An arginine on one of the target's strands offers a binder both a charged tip to pair with and a long stem to lie against, beside a mostly nonpolar patch of valines, phenylalanine and prolines. The target is a cyclic nucleotide-binding domain-containing protein from Paracoccus, and the design is a 73-residue helical minibinder. Every structure described here, and every gain, loss or tie in binding, is computed rather than measured.

Target sequence: MSHRLTELHRRIAGQSRLFAGLPAGMTDRLLDSAQVLRLARGQALFHQGDPATAIHIMAEGWVKLYRIAPNGAEAVVGVMTRGQSFGEPIALRRADYPVSAEASTASEVVALPAQAFAEPAASRFPEAASSILWRPSCTCKALASRSSS

Starting binder sequence: MTFKERVEMIVKGVGESSSKFRRDLLAYLESKGGDVPDDELRRYLRIQLKKLGFSDDEADIMADWNVDNLKNQ

A model of the two together, with the target as the first chain:
């Protein structure tokens, strides 16, 4: 129950560019598989090197994306806030997160299982498998259309 | 939330060494008048990310992510 998306979570996440160009109703079905994660300031969302099994969409707050540089120092290379997503090309490739993610403020994050995103396109929308209909973020389009397993 | 408030939140949420990448990026964008073609911005970012230890594939992912999110601000 505490992980269930509210109407506001679904509205914010559903407006993400991650879902642009999907067939009618598919965004809602994908969001039915999602959970909301509530993070206190300083709490980790994921760590560098973790298997990327989820795509994350910010509903509220701020999350920093950082890496430990070769000299051992923490380097912040991105910051996410409401409406922004992370992880789609990584998770669709079944790779590891290249950065750690930590809440800079109290945050609410929609976590979408990557498998749910890949599988419906292959089995329910044959045209989406051709890569023309899928429009996740700009660099993962071809990977999403060819993801079968 | 206004752009100034967003920048202030980022600075307050990260230490100075951890925000250098963002400050350098903003300075780069200002030096170009704020209008940099996506492919030029992506190349700049890849170079900076590789200096931080990202592999070629990792730098591609993070550069593309940053280009997308800057264009949506």
């Amino acid at each position: 129950m505490s992980h269930r998306l509210t109407e506001l979570h679904r509205r914010i996440a559903g407006q993400s560019r991650l879902f642009a160009g999907l067939p009618a109703g598919m965004t809602d079905r994908l969001l039915d598989s999602a959970q909301v994660l509530r993070l206190a300031r300083g709490q980790a969302l994921f760590h560098q090197g973790d298997p990327a099994t989820a795509i994350h969409i910010m509903a509220e707050g701020w999350v920093k994306l950082y890496r430990i540089a070769p000299n051992g120092a923490e380097a912040v290379v991105g910051v996410m806030t409401r409406g922004q997503s992370f992880g789609e090309p990584i998770a669709l490739r079944r790779a590891d997160y290249p950065v750690s993610a930590e809440a800079s403020t109290a945050s609410e994050v929609v976590a979408l299982p990557a498998q749910a995103f890949a599988e419906p396109a292959a089995s329910r929308f044959p045209e989406a498998a051709s890569s023309i209909l899928w429009r996740p973020s700009c660099t993962c389009k071809a990977l999403a259309s060819r993801s079968s397993s | 939330m206004t752009f100034k408030e967003r920048v202030e939140m980022i600075v307050k949420g990260v230490g100075e060494s951890s925000s250098k990448f963002r400050r350098d990026l903003l300075a780069y964008l200002e030096s170009k008048g704020g209008d940099v073609p996506d492919d030029e911005l992506r190349r700049y970012l890849r170079i900076q990310l590789k200096k931080l230890g990202f592999s070629d594939d990792e730098a591609d992912i993070m550069a593309d992510w940053n280009v997308d999110n800057l264009k949506n601000q």

That arginine, target Arg67, initially forms a salt bridge with binder Glu58 and a hydrogen bond with the backbone of binder Gly53. The binder's fourth helix lays Ile61, Met62 and Trp65 across the nonpolar patch, while its Phe21 and Leu49 meet target Val77. Each step alters the baseline, meaning the best design so far, and is compared with it.

Step 1 tries p.Phe54Met, and modelled binding rises. In the loop before the binder's fourth helix, phenylalanine touches target Arg67, Val77, Pro98 and Val99, whereas methionine keeps only Arg67. Elsewhere, the backbone of binder Leu52 gains a hydrogen bond to target Arg67, and binder Val14 meets target Trp62. The flexible side chain may let the loop settle around the arginine, although its own contacts do not explain the gain. Met54 enters the baseline.

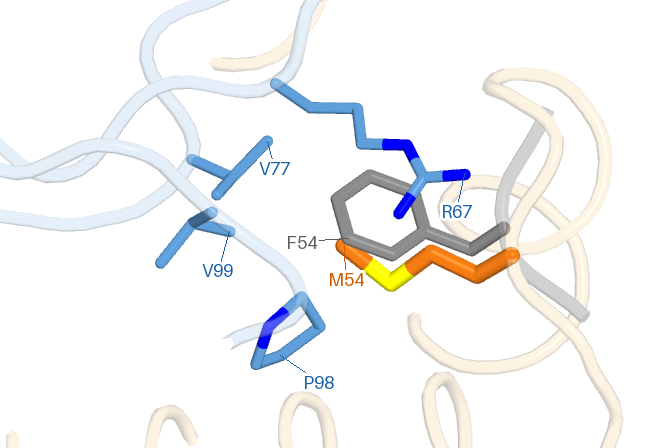
Close-up of p.Phe54Met, with the old side chain in gray, the new one in orange, and target Arg67, Val77, Pro98 and Val99 in blue. Dashes in these pictures mark polar contacts in a single prediction; the text counts only contacts that most of the models share.

In step 2, p.Arg22Lys with p.Glu58Pro is predicted to hinder binding. On the binder's second helix, Lys22 loses the hold that arginine had on target Val76. On the fourth, Pro58 still touches target Pro98 but cannot form the salt bridge to Arg67, and proline can also strain a helix. Either change could be responsible, and neither is kept.

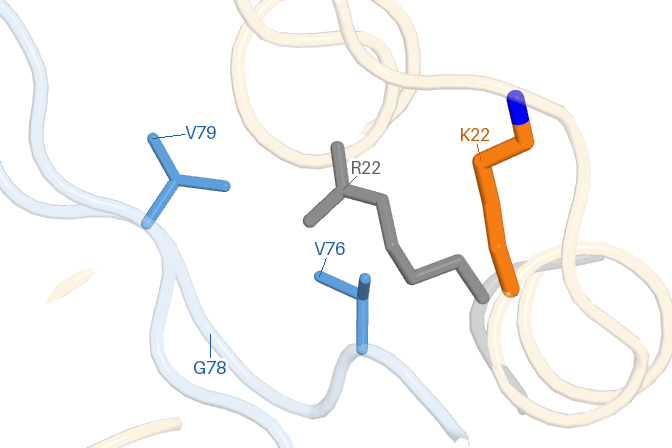
Position 22 in p.Arg22Lys, with target Val76, Gly78 and Val79.

In step 3, p.Met62Asp with p.Trp65Asp appears highly unfavorable to predicted binding. Binder Met62 normally covers target Phe86, Pro98 and Val99, while binder Trp65 lies against target Leu65, Gly78, Met80 and Phe86 and hydrogen-bonds to the Ser85 backbone. The variant cannot be placed reliably on the target, plausibly because short, charged side chains are costly to bury on a nonpolar surface. The baseline stands.

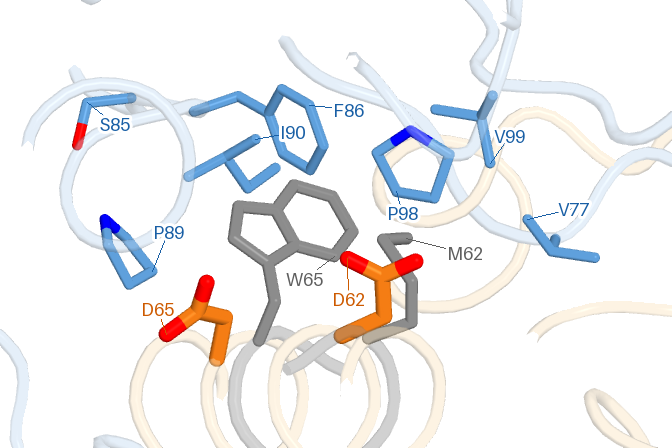
The p.Met62Asp and p.Trp65Asp variant laid onto the earlier design's pose, with target Ser85, Phe86, Pro98 and Val99.

For step 4, p.Met54Phe with p.Asn69Gln, the computed verdict is neutral. Binder Phe54 recovers its wider packing, while the contacts gained elsewhere in step 1 disappear. Near the end of the fourth helix, the longer Gln69 keeps a hydrogen bond to target Gln84 and adds one to the target Val79 backbone. This may offset the return to phenylalanine, but the pair is not adopted.

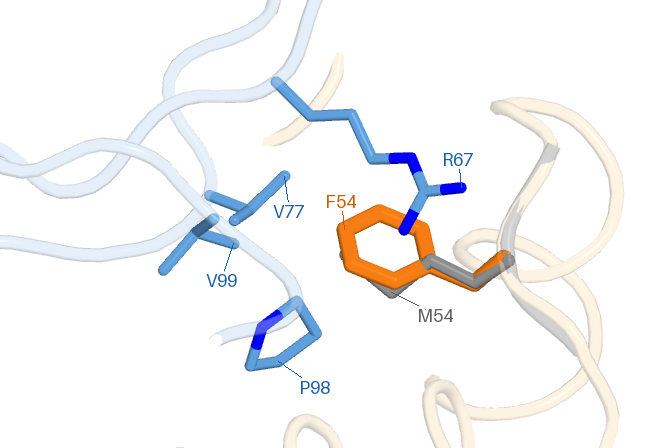
The p.Met54Phe change beside target Arg67, Val77, Pro98 and Val99.

Step 5 makes p.Val14Ala and p.Gln73Arg: essentially no change in predicted binding. In the binder's first loop, Val14 rests on target Trp62 and Val79, whereas alanine only grazes target Lys64 and Ser104. At the binder's C terminus, Arg73 trades a faint touch on target Gln84 for packing against target Arg17. These peripheral effects may be small or may cancel, and the baseline is unchanged.

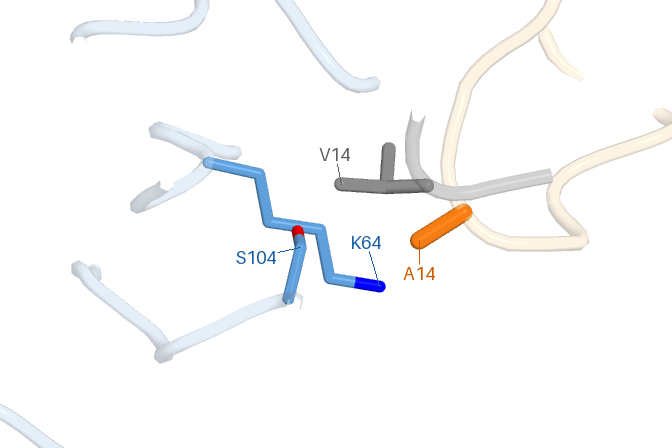
The p.Val14Ala change near target Lys64 and Ser104, with the old binder laid onto the new pose.

In step 6, the sequence containing p.Arg42Gln and p.Leu52Val is expected to bind about as tightly as the baseline. Both sit on the binder's third helix, where position 42 has no lasting target contact in either form. Val52 still meets target Arg67 and Ala75 but loses the backbone hydrogen bond to Arg67, which suggests that this bond is dispensable. Neither change is retained.

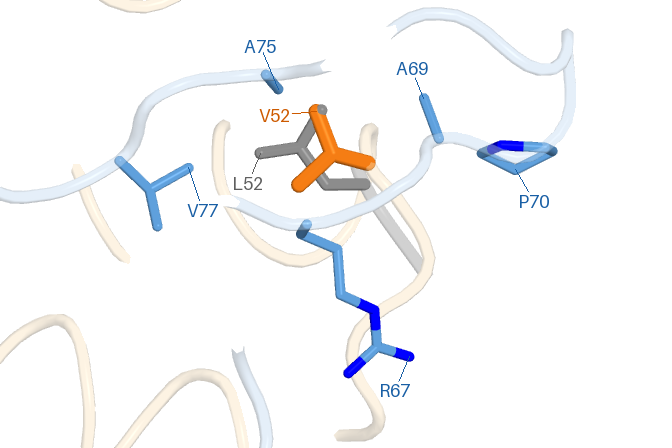
Position 52 in p.Leu52Val, with target Arg67, Ala75 and Val77.

Step 7 tries p.Phe21Leu with p.Leu52Met, and modelled binding drops sharply. Leu21, on the binder's second helix, still touches target Val77, while binder Met52 leaves target Arg67 and lies on Ala75 and Val77. Binder Arg22 and Met62 also lose contact with target Val76 and Pro98, respectively. Losing the aromatic ring may disturb how the helices sit, though the two changes cannot be separated. Both are discarded.

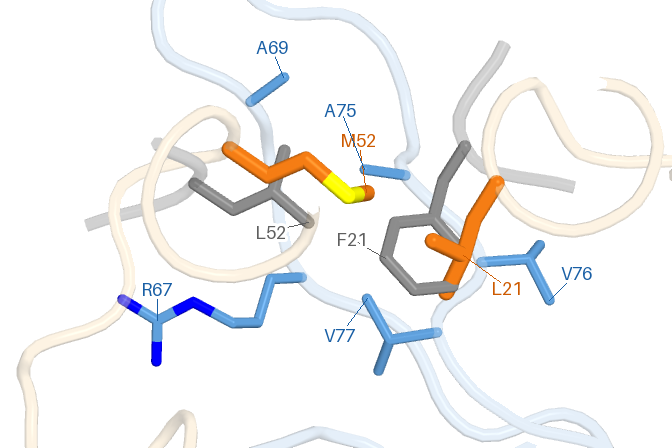
The p.Phe21Leu and p.Leu52Met changes, with target Arg67, Ala75, Val76 and Val77.

In step 8, p.Arg22Phe with p.Ile61Phe is predicted to help binding greatly. Where binder Arg22 touched only target Val76, phenylalanine spreads along Val76, Val77 and Gly78. Binder Phe61 keeps isoleucine's contacts with target Pro89 and Ile90 and adds Phe86 and Pro98. Binder Ser18 now hydrogen-bonds to target Glu74 and, backbone to backbone, to Val76, although the salt bridge from binder Asp68 to target Arg17 is lost. Broader burial of nonpolar surface is a likely explanation, and both phenylalanines join Met54 in the baseline.

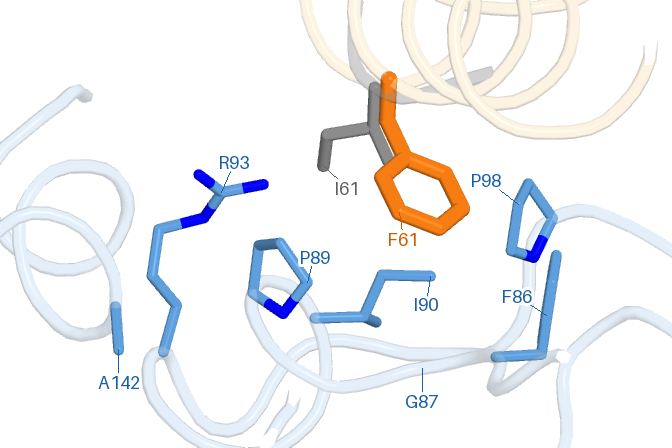
The p.Ile61Phe change among target Phe86, Pro89, Ile90 and Pro98.

In step 9, p.Ile10Tyr with p.Phe22Met seems unfavorable to computed binding. On the binder's first helix, Tyr10 keeps target Val79 and adds packing on Trp62 and a hydrogen bond to Gln84. Binder Met22, however, no longer reaches target Gly78, and binder Ser18 loses both hydrogen bonds. A flat ring may seat the second helix better than methionine does, or the bulky tyrosine may displace it. The baseline stays.

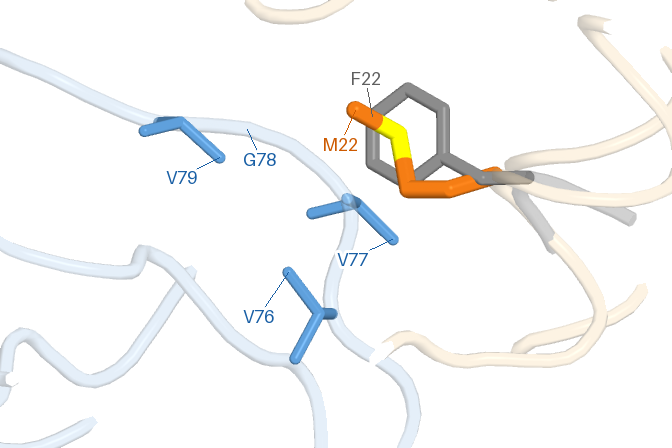
Position 22 in p.Phe22Met, with target Val76, Val77 and Gly78.

For step 10, p.Ser18Asp, the predicted verdict is neutral. On the binder's second helix, aspartate gives up serine's hydrogen bonds to target Glu74 and Val76, instead forming a salt bridge with target Lys64 and resting on Val76. One polar arrangement apparently substitutes for another, and Ser18 remains.

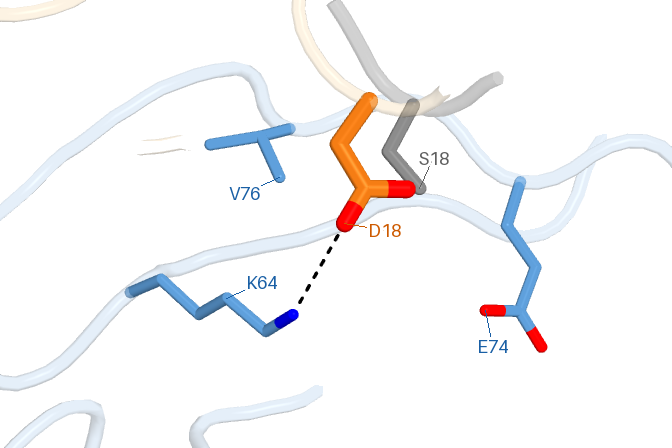
The p.Ser18Asp change with target Lys64, Glu74 and Val76.

Step 11 makes p.Leu52Trp and p.Phe61Ile: no clear change in modelled binding. Binder Trp52 keeps the backbone bond to target Arg67 and extends from target Ala75 onto Ala69, Ala73 and Glu74. Binder Ile61 gives up target Phe86 and Pro98, while binder Asp57 gains a salt bridge to target Arg93. Either these gains compensate for the lost ring, or Phe61 contributes less than Phe22. The pair is not carried forward.

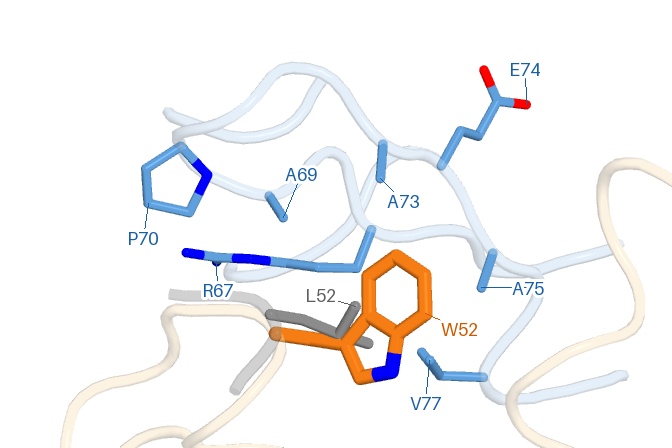
Position 52 in p.Leu52Trp, with target Arg67, Ala69, Ala73, Glu74 and Ala75.

In step 12, the sequence containing p.Phe21Tyr is expected to bind with much the same tightness. Binder Tyr21 lies against target Val77 just as phenylalanine does. The ring is preserved and the added hydroxyl finds no target partner, which is consistent with a tie. Phe21 stays.

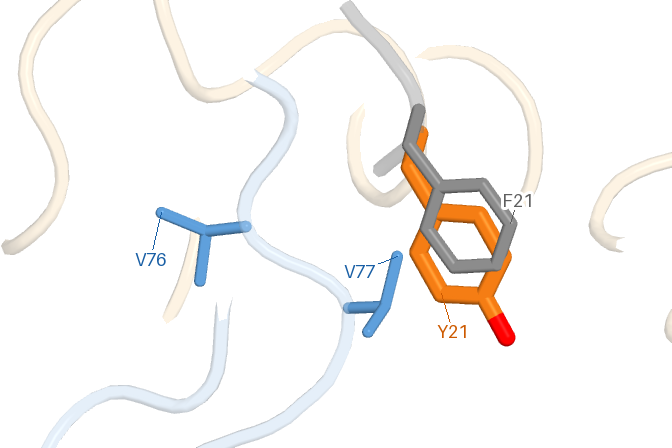
The p.Phe21Tyr change next to target Val76 and Val77.

Step 13 tries p.Ser18Lys, and modelled binding holds steady. Binder Lys18 keeps the backbone bond to target Val76 and forms a salt bridge with target Glu74, but also brings its positive charge close to target Lys64. With opposite charges flanking this position, attraction and repulsion may roughly balance. Serine is again retained.

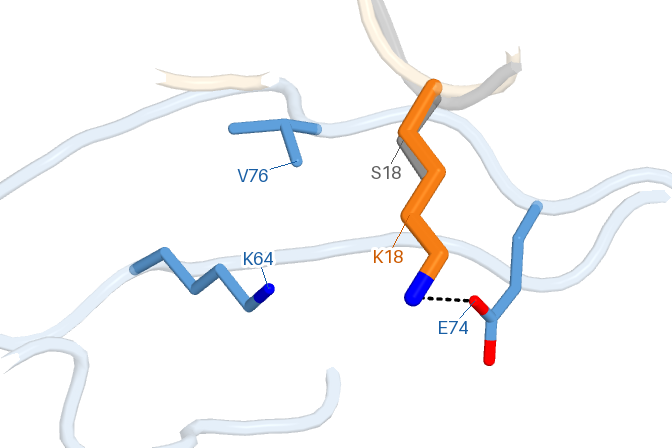
The p.Ser18Lys change with target Lys64, Glu74 and Val76.

In step 14, p.Asp57Leu with p.Trp65Phe is computed to be binding-neutral. On the fourth helix, binder Leu57 meets target Arg93, where aspartate only brushed target Ser149. Binder Phe65 still covers target Leu65, Met80 and Phe86 but, lacking the indole NH, loses the bond to the Ser85 backbone. Binder Phe61 shifts from target Phe86 and Pro98 toward Arg93. Nonpolar coverage seems to matter more at position 65 than the hydrogen bond, and the baseline holds.

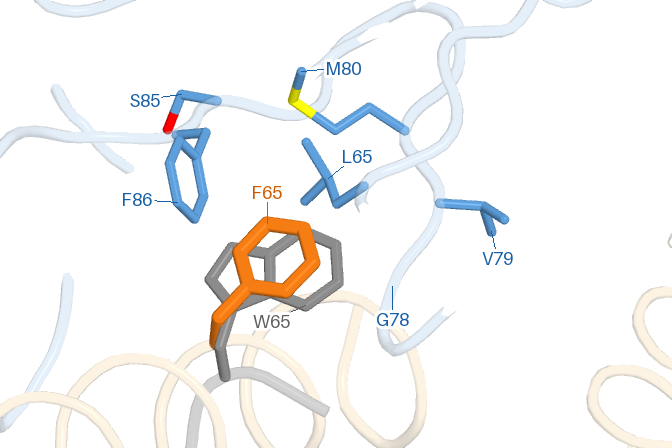
Position 65 in p.Trp65Phe, with target Leu65, Met80, Ser85 and Phe86.

In step 15, p.Leu52Tyr seems inconsequential for predicted binding. Binder Tyr52 keeps the backbone bond to target Arg67 and the contact with Ala75, and also leans on the arginine, while binder Ser18 loses its bond to target Glu74. The position evidently has room for a ring but gains little from it, so Leu52 stays.

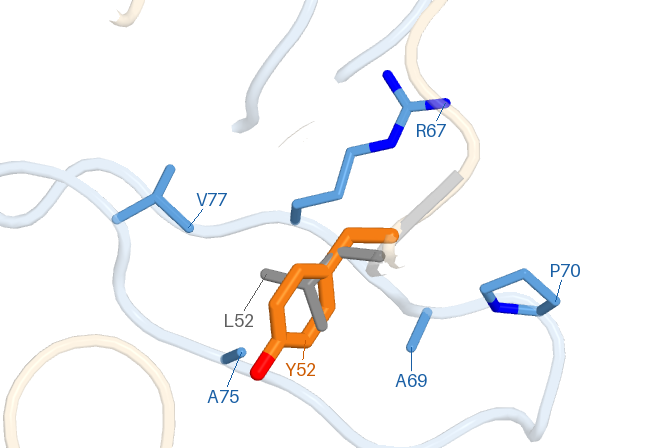
The p.Leu52Tyr change beside target Arg67, Ala69 and Ala75.

For step 16, p.Phe22Ala with p.Phe61Tyr, the computed verdict is strongly unfavorable. Binder Ala22 hardly reaches target Val76 and leaves Val77 and Gly78 altogether. Binder Tyr61 loses target Pro98 but hydrogen-bonds to Glu88 and the Gly87 backbone. Lost packing at position 22 is a plausible cause, though the hydroxyl at 61 may also carry a burial cost. Both changes are dropped.

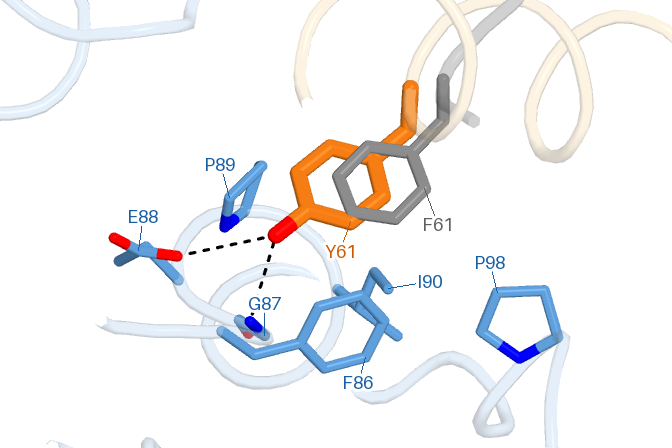
Position 61 in p.Phe61Tyr, with target Phe86, Gly87, Glu88, Pro89, Ile90 and Pro98.

Step 17 makes p.Phe21Leu and p.Met54Glu: a much worse binder by prediction. Binder Leu21 still touches target Val77 and binder Glu54 adds a salt bridge to target Arg67, while binder Met62 loses target Pro98. These contacts hardly explain so large a fall. Leu21 also appears in step 7, which makes it a suspect, but glutamate could itself be costly near binder Glu58 and the nonpolar patch. The baseline is unchanged.

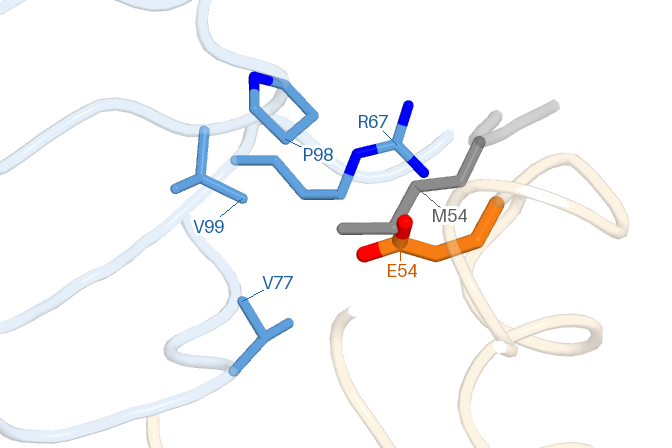
The p.Met54Glu change with target Arg67, Val77, Pro98 and Val99.

The best design is therefore that of step 8, carrying p.Arg22Phe, p.Phe54Met and p.Ile61Phe. It is predicted to bind far better than the starting design, and its interface is modelled with confidence.

Final binder sequence: MTFKERVEMIVKGVGESSSKFFRDLLAYLESKGGDVPDDELRRYLRIQLKKLGMSDDEADFMADWNVDNLKNQ

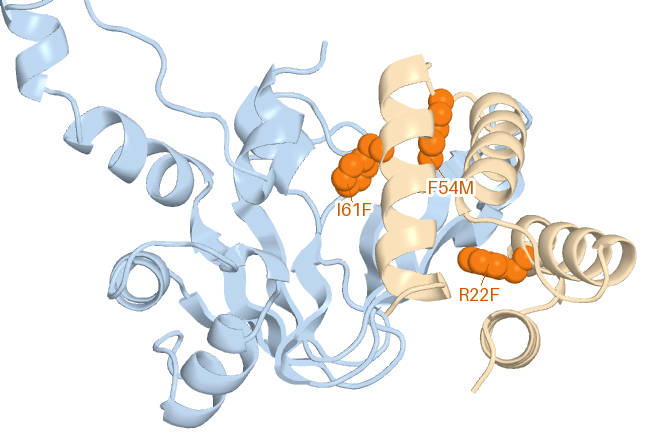
The whole final complex, with the target in pale blue, the binder in pale orange and the side chains that differ from the start as orange spheres.

The predictions favor a binder that covers two nonpolar areas of this target. Along target Val76 to Gly78, they favor phenylalanine at binder position 22 and an aromatic ring at 21. Over target Phe86, Pro89, Ile90, Pro98 and Val99, they favor large nonpolar side chains: Phe61, Met62, and tryptophan or phenylalanine at 65. Around target Arg67, the preferred arrangement is methionine at binder position 54 with Glu58 supplying the salt bridge. Binder position 18 tolerates serine or either charge, and 52 accepts leucine, tyrosine and, in paired changes, valine or tryptophan.

The substitutions to avoid all come from paired changes, so their individual costs are uncertain: aspartate at 62 and 65, leucine at 21, smaller or more flexible side chains at 22, proline at 58 and possibly glutamate at 54. Extra hydrogen bonds and salt bridges do not by themselves improve predicted binding, and the models favor keeping the nonpolar surface covered first.